# Mutating a minibinder against a Bacillales transposase domain

The target is a transposase domain (DUF772) from Bacillales.

Target sequence: MYQRTENQMNLPVDFFLPFGGKLAEDNRWVLLAQMIPWWMLEEKYAKNFKKSLKGQKAVSIRIALGALIIQERLGTDDRETLRQILENPYLQYFLGLPEYRYRRPFHHSLMTHFRKRLGGEILDEVNEWIALEEARKCRMIHRTTMNLAAELTQRPVSLQKRSHSRWN

Starting binder sequence: DEELMDRMSEEVQSVIERAYAASGDDPEARRRNREAVARYAESQIEAFARVMGPDETEEFREAVQQALDYIFQ

The predicted pose of the binder on its target:
Amino acid sequence: MYQRTENQMNLPVDFFLPFGGKLAEDNRWVLLAQMIPWWMLEEKYAKNFKKSLKGQKAVSIRIALGALIIQERLGTDDRETLRQILENPYLQYFLGLPEYRYRRPFHHSLMTHFRKRLGGEILDEVNEWIALEEARKCRMIHRTTMNLAAELTQRPVSLQKRSHSRWN
Amino acid sequence: DEELMDRMSEEVQSVIERAYAASGDDPEARRRNREAVARYAESQIEAFARVMGPDETEEFREAVQQALDYIFQ
């Protein structure tokens, strides 16, 4: 008797839940979220924004800016950007949401208002900051590698020459 | 149909933004303008419902309501 496994896999109770454990710390969206100075950006741009964002129902600057960054990085239109956010817990983490929910945090039409309220200047500043942080990390890794290599070869070459043919 | 929804949503949301801007910093004008534009938005949702199905109408209503809440706080 042949049974299609696809029918059994469509049941919600058969779905493996993502573990309630931790997100992968080396995920690109986790790393990116840690590079962005959300506190500083919120403070810088909140001054004219506080009156409209202080409401209990207002979308935060982090969600608005994060959605625009996701869209730029993925190259998606407004509808697809929200689909990606719906389906990816790392993107919901990136937006600063407290947990994953299979629910769009806002309707994609709101993306137009995010662009109007935040403007292009904030995205340029964020992208420049990210590029500088990535370059700084690259230089730190290179310097650490060079320092470790120097330490591993720190034993004087002259001591190696004075030893018998055995290598250290 | 998706294009129609996007265009009508953008039009209604533009009216919401203008109503908010017209209220300035006056809380009473803000409350009045929010109520007036909400009635306008409802009329547009009803007009949309006459030509589109219930799923599309609910999506349109959600978009408008979220914009109203976001813009007016």

All structures and binding effects described here come from computation, not from measurement.

## Step 1: Glu59→Gln

The starting design serves as the current lead. It has no reliable placement on the target, so its residues have no assignable contacts. The first mutation removes the negative charge of Glu59, in the binder's third helix, while preserving its size. The variant comes out behind in the prediction and is dropped. Its placement is also uncertain, so contacts cannot explain the loss.

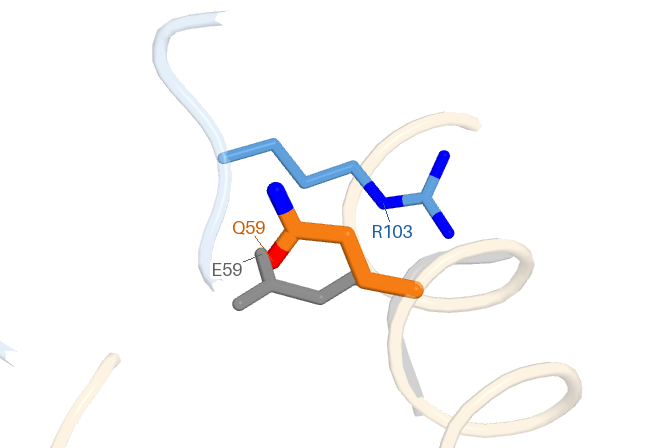
Glu59→Gln near target Arg103, with the earlier binder laid onto the new pose, the old side chain in gray, the new one in orange and the target residue in blue. Each close-up shows one of several predicted models, with close polar atoms joined by dashes; the description keeps to bonds found in a majority of the models.

## Step 2: Ala67→Trp

Further along the third helix, the methyl group of Ala67 gives way to a large indole ring. The prediction puts this design behind the current lead, and alanine stays. Tryptophan can bury much surface when it finds a pocket, but here it yields no dependable binding mode.

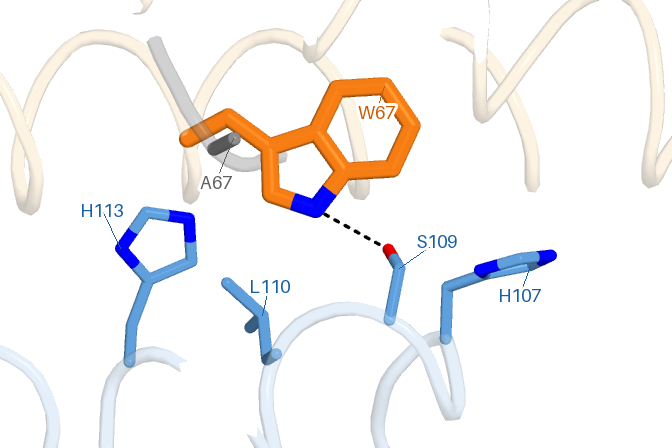
Ala67→Trp with target His107, Ser109, Leu110 and His113.

## Step 3: Asp6→Tyr

In the binder's first helix, the short, acidic Asp6 becomes a neutral aromatic residue. This mutation comes out behind in the prediction and is discarded. With neither complex well defined, the effects of lost charge and added bulk cannot be separated.

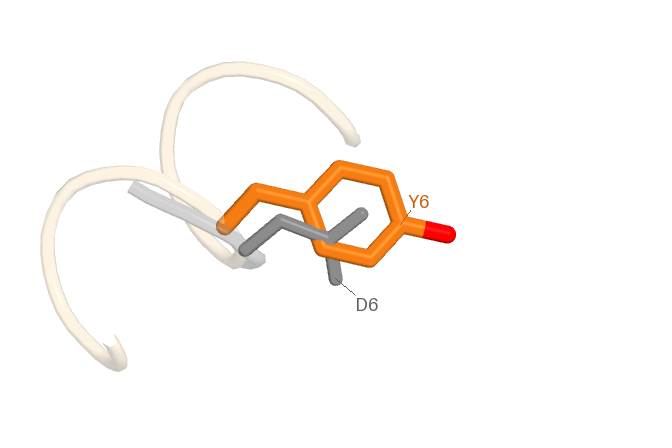
Asp6→Tyr, with the earlier binder laid onto the new pose and no target residue near enough to draw.

## Step 4: Asp69→Glu

Asp69, in the third helix, is lengthened by a methylene group and keeps its charge. The two designs come out about level in the prediction, so the current lead stands. The binder still has no settled position, and so conservative a change may simply leave its surface much as it was.

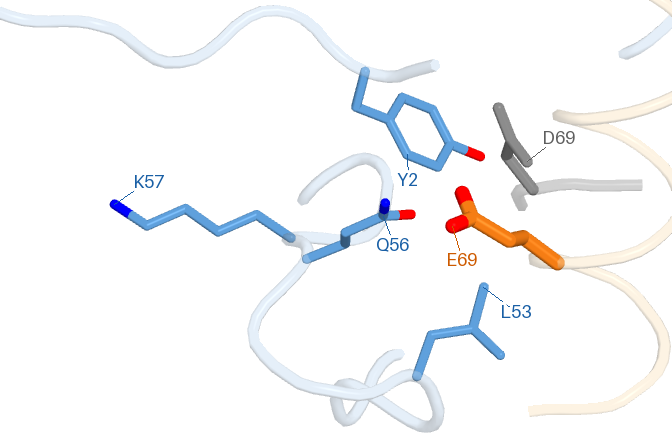
Asp69→Glu with target Tyr2, Leu53, Gln56 and Lys57.

## Step 5: Asp6→Glu

The same lengthening is applied to Asp6 in the first helix. Here the variant falls behind in the prediction and is not kept. No trustworthy contacts are available, but since both residues are acidic, the result suggests that charge alone does not describe what this position needs.

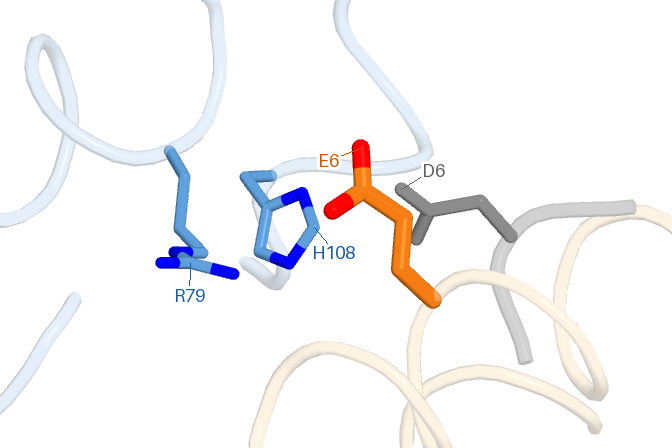
Asp6→Glu with target Arg79 and His108.

## Step 6: Asp6→Ser

Serine keeps binder position 6 small and polar, with a neutral hydroxyl replacing the carboxylate. In the prediction it comes out behind, and aspartate remains. The docking is too uncertain to supply a reason.

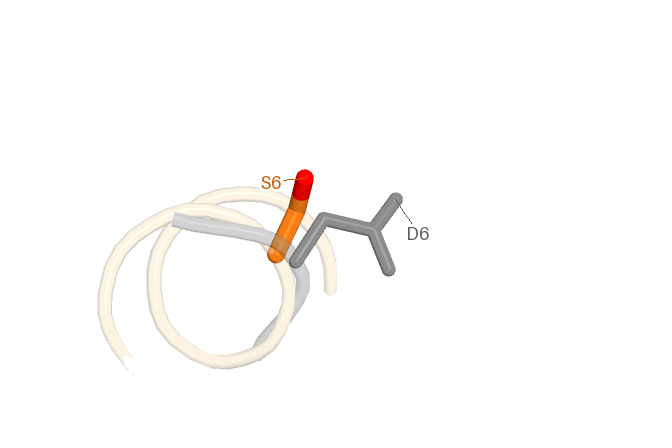
Asp6→Ser, with the earlier binder superimposed on the new pose and no target residue within drawing range.

## Step 7: Ala63→Glu

Ala63, in the third helix, takes on a longer, negatively charged side chain. The design comes out behind in the prediction and is set aside. Although the target has many basic residues, this extra acid does not give the binder a definite place among them.

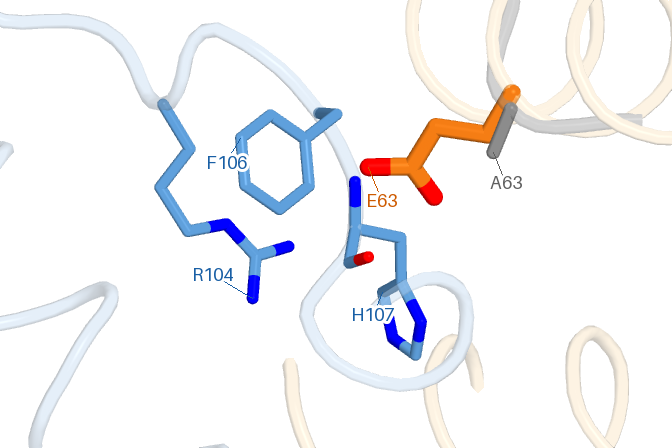
Ala63→Glu near target Arg104, Phe106 and His107, with the earlier binder laid onto the new pose.

## Step 8: Asp6→Gln

The binder's Asp6 is exchanged for a longer, neutral amide that can both donate and accept hydrogen bonds. The prediction places the variant behind the current lead, which is retained. No credible arrangement of the chains emerges to account for the difference.

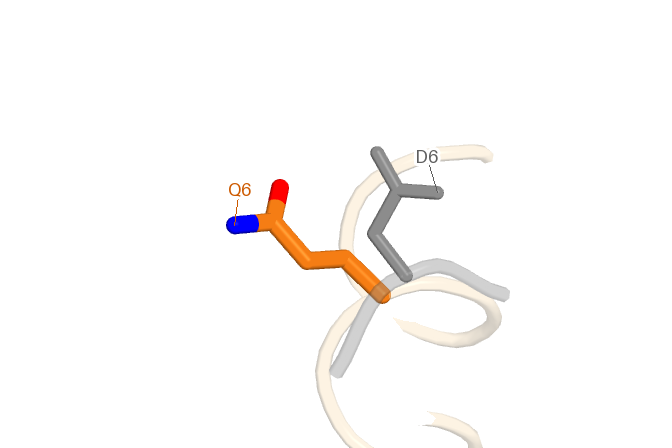
Asp6→Gln, with the earlier binder overlaid on the new pose and no target residue close enough to show.

## Step 9: Asp6→Trp

Tryptophan puts a broad, mostly nonpolar surface in place of the same first-helix aspartate. It comes out behind in the prediction and is dropped. The pose remains doubtful, so the loss cannot be traced to any particular contact.

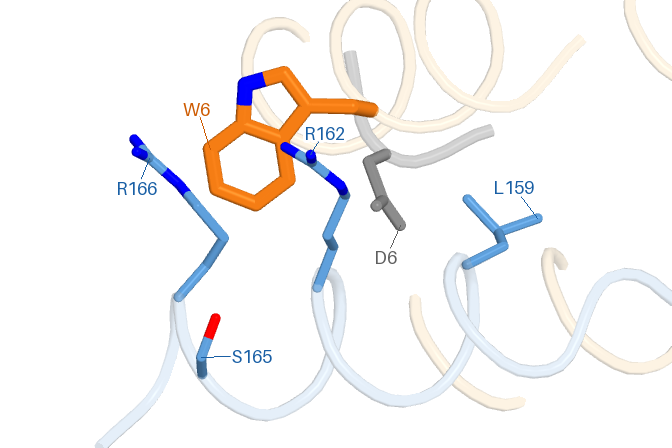
Asp6→Trp near target Leu159, Arg162, Ser165 and Arg166, with the earlier binder laid onto the new pose.

## Step 10: Ala67→Ile

Ala67 in the third helix becomes isoleucine, a branched hydrophobic residue. This design lands behind in the prediction, so alanine is kept. Together with the tryptophan result, that may indicate a poor tolerance for bulk here, though there is no reliable complex against which to check the idea.

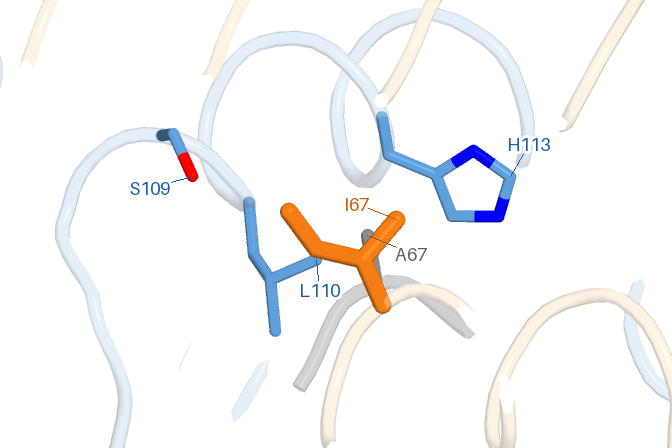
Ala67→Ile with target Ser109, Leu110 and His113.

## Step 11: Ser9→Tyr

Ser9 lies in the first helix, about a turn from Asp6, and likewise has no assignable contacts. Tyrosine keeps a hydroxyl but carries it on an aromatic ring. The variant comes out far ahead in the prediction and becomes the current lead.

The binder now adopts a well-defined pose, with Tyr9 resting against target His107 and Ser109. The ring probably supplies a packing surface that serine is too small to offer, helping to seat the first helix where a target loop runs into a helix.

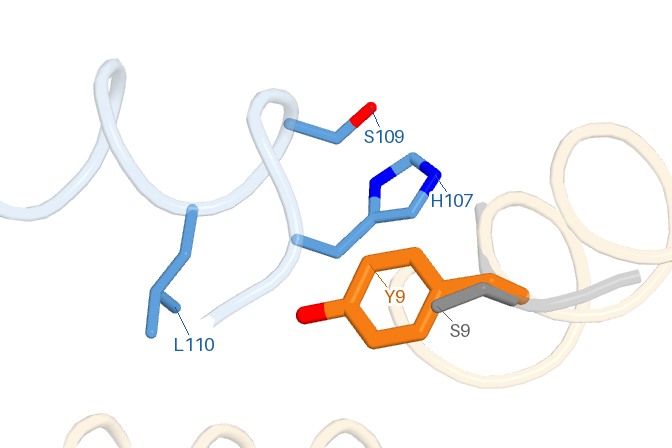
Ser9→Tyr near target His107, Ser109 and Leu110, with the earlier binder laid onto the new pose.

## Step 12: Gln13→Glu

Gln13 sits a helical turn beyond Tyr9. It hydrogen-bonds to the backbone of target Ser109 and lies against both Ser109 and Leu110. Glutamate has nearly the same shape but is charged. The mutation comes out far behind in the prediction, and Gln13 stays.

The variant no longer has a dependable pose. Glutamine's amide can donate a hydrogen bond, whereas a carboxylate only accepts them and is more costly to withdraw from water. Either difference could matter so close to the target's backbone and a leucine.

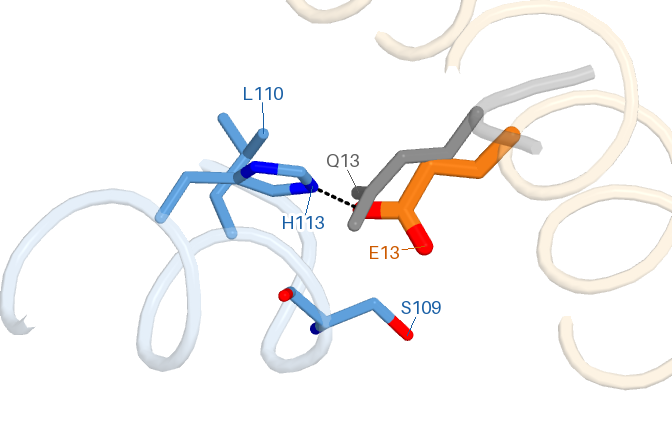
Gln13→Glu with target Ser109, Leu110 and His113.

## Step 13: Arg30→Glu

Arg30, in the binder's second helix, only grazes target Lys50. Glutamate reverses its charge. The prediction puts this design ahead, and the current lead now carries Ser9→Tyr/Arg30→Glu.

Glu30 forms a salt bridge with target Lys50, so the likely gain is that attraction replaces an encounter between like charges. Elsewhere, binder Tyr70 picks up a contact with target Leu110, which may also contribute.

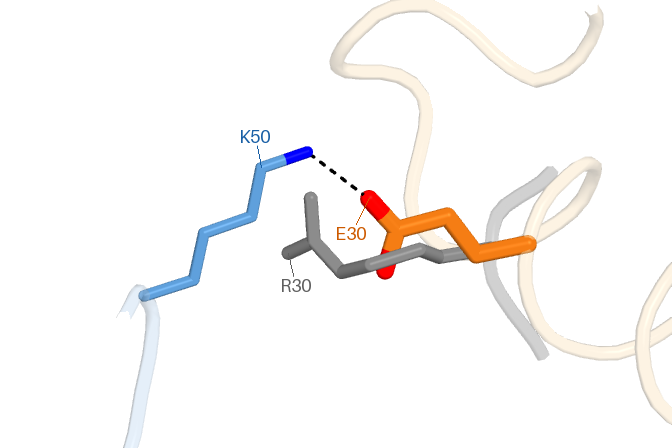
Arg30→Glu with target Lys50.

## Step 14: Gln13→Glu

Glutamate is now placed at position 13 in the presence of Glu30. Beforehand, Gln13 leans on target Ser109 and hydrogen-bonds to its backbone. The variant comes out behind in the prediction and is not adopted.

This time the pose is clear enough to read. Glu13 still touches target Ser109 and hydrogen-bonds to it and to His113, but the backbone bond is gone. Its neighbors change too: binder Tyr9 and Glu10 lose, respectively, their packing and hydrogen bond with target Ser109. Binder Glu17 trades its hydrogen bond to target His113 for a salt bridge with Lys116. The new interactions apparently fail to repay the disruption along the helix.

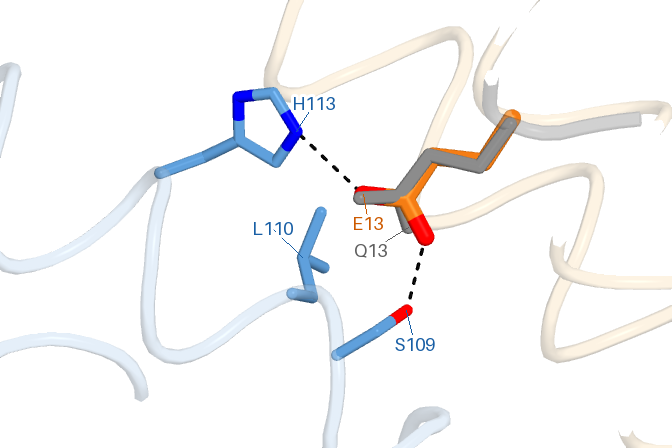
Gln13→Glu beside Ser109, Leu110 and His113 of the target.

## Step 15: Met5→Phe

Met5, near the start of the first helix, makes only glancing contact with target Arg104. Phenylalanine replaces its flexible chain with a rigid ring. The design comes out ahead in the prediction, making Met5→Phe/Ser9→Tyr/Arg30→Glu the current lead.

Phe5 settles against target His107, which binder Tyr9 also touches. Positions 5 and 9 share a face of the helix, so the new ring plausibly extends an aromatic patch suited to histidine's flat side chain.

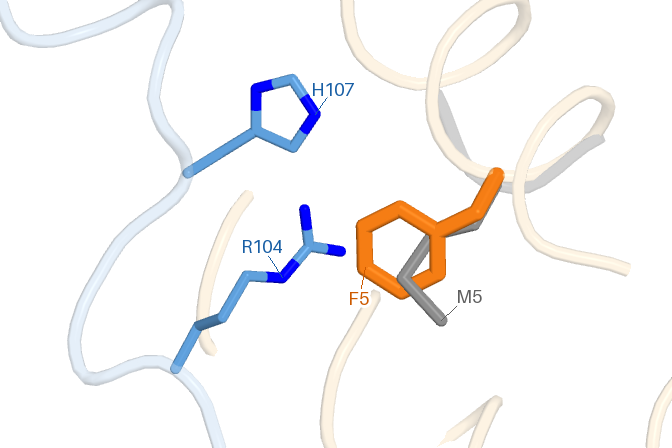
Met5→Phe with target Arg104 and His107.

## Step 16: Gln13→Glu

With Phe5 in place, binder Gln13 is changed to glutamate. In this lead it contacts target Ser109 and Leu110 and hydrogen-bonds to the Ser109 backbone. The prediction leaves the variant far behind, and glutamine is retained.

Glu13 again hydrogen-bonds to target Ser109 and His113, but gives up the backbone bond and the Leu110 contact. Binder Tyr9 stops packing against target Ser109, while binder Glu10 and Glu17 lose their hydrogen bonds to target Ser109 and His113, respectively. The repeated loss in different leads suggests that the neutral amide fits a network that a carboxylate disturbs, perhaps by competing for its neighbors' partners.

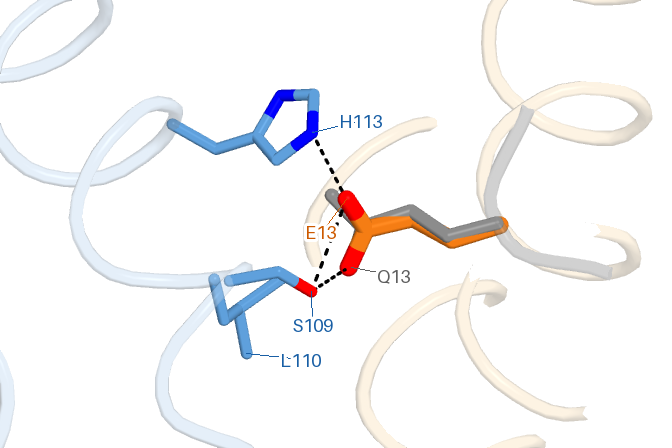
Gln13→Glu, shown with target Ser109, Leu110 and His113.

## Step 17: Glu59→Gln

In the current lead, Glu59 of the third helix lies against target Arg103 and forms a salt bridge with Arg104. Glutamine keeps its shape without its charge. This variant comes out far behind in the prediction and is discarded.

Gln59 preserves the packing against target Arg103, but the salt bridge disappears, as does the one between binder Asp6 and target Arg104. Charge therefore seems to be what matters, possibly because Glu59 holds that arginine where Asp6 can also reach it. The result agrees in direction with step 1, where no contacts could be assigned.

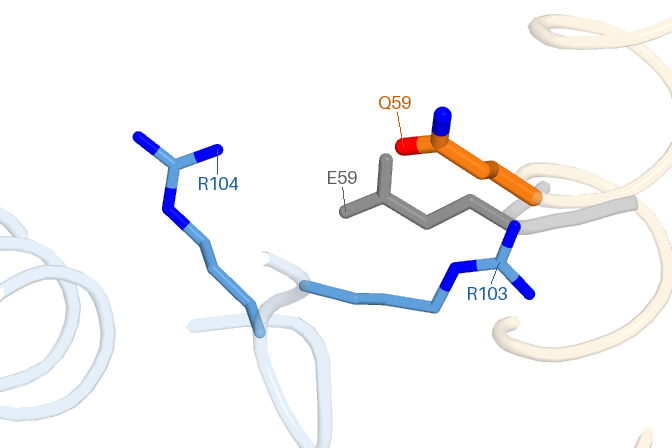
Glu59→Gln with target Arg103 and Arg104.

## Step 18: Asp6→Val

Binder Asp6 now forms salt bridges with target Arg79 and Arg104 and a hydrogen bond with His107. Valine is similar in size but nonpolar. In the prediction the mutation falls far behind, so the current lead is unchanged.

The variant cannot be placed reliably on the target, probably because valine can make none of those polar interactions. Tyrosine, glutamate, serine, glutamine and tryptophan also lost ground here. That pattern suggests a need for both negative charge and short reach, although those earlier comparisons lacked a dependable pose.

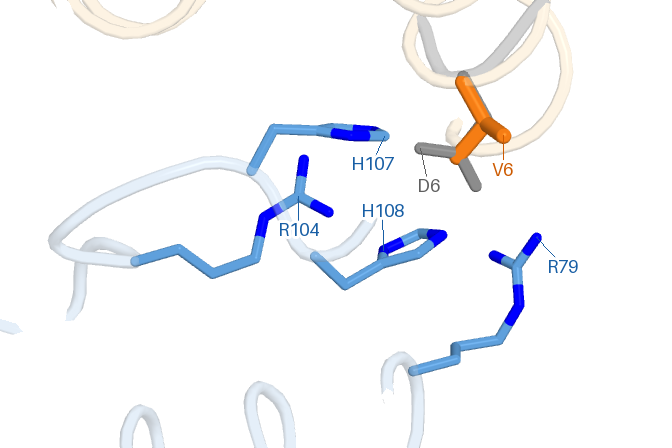
Asp6→Val near target Arg79, Arg104, His107 and His108, with the variant laid onto the earlier design's pose.

## The resulting design: Met5→Phe/Ser9→Tyr/Arg30→Glu

The best design overall carries the mutations from steps 11, 13 and 15. It comes out far ahead of the starting binder in the prediction, and its interface is modelled with confidence.

Final binder sequence: DEELFDRMYEEVQSVIERAYAASGDDPEAERRNREAVARYAESQIEAFARVMGPDETEEFREAVQQALDYIFQ

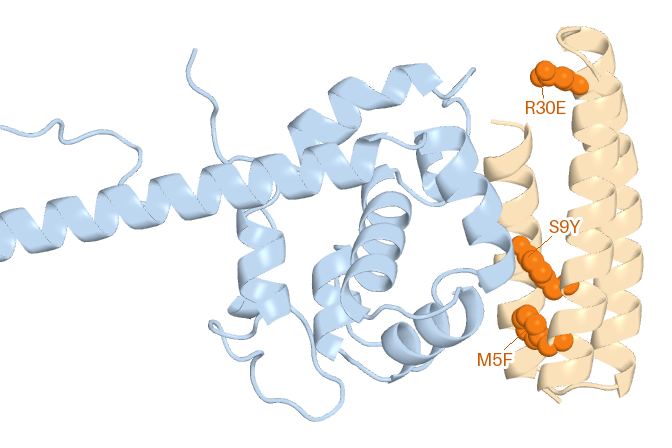
The whole final complex, with the target in pale blue, the binder in pale orange and the side chains changed by Met5→Phe/Ser9→Tyr/Arg30→Glu as orange spheres.

## What this target wants from a binder

The predictions favor a first helix that combines aromatic packing with closely matched polar groups. Binder Tyr9 covers target His107 and Ser109, and binder Phe5 adds a ring against His107. Position 6 does best as aspartate, paired with target Arg79 and Arg104. Position 13 favors neutral glutamine over glutamate beside the target's Ser109 backbone and Leu110, with binder Glu10 and Glu17 hydrogen-bonding to target Ser109 and His113 on either side.

The predictions also favor acids opposite the target's basic loop residues: binder Glu59 at Arg104 and binder Glu30 at Lys50. In the final model, binder Asp25 and Tyr20 also engage target Lys50, while binder Glu58 and Glu62 pair with target Arg103. Near the binder's end, Gln66, Tyr70, Ile71 and Gln73 cover a largely hydrophobic target surface that includes Phe49, Val59, Phe106, Leu110 and Phe114. These additional positions were never mutated, so their preferences remain untested.

The changes to avoid, according to the predictions, are replacing Asp6, neutralizing Glu59, putting an acid at position 13 and leaving a positive charge facing target Lys50. Bulk at position 67 and glutamate at position 63 are also disfavored, though only tested in the poorly placed starting design. Negative charge is expected to help binding where it meets a basic partner and leaves the neighboring contacts intact.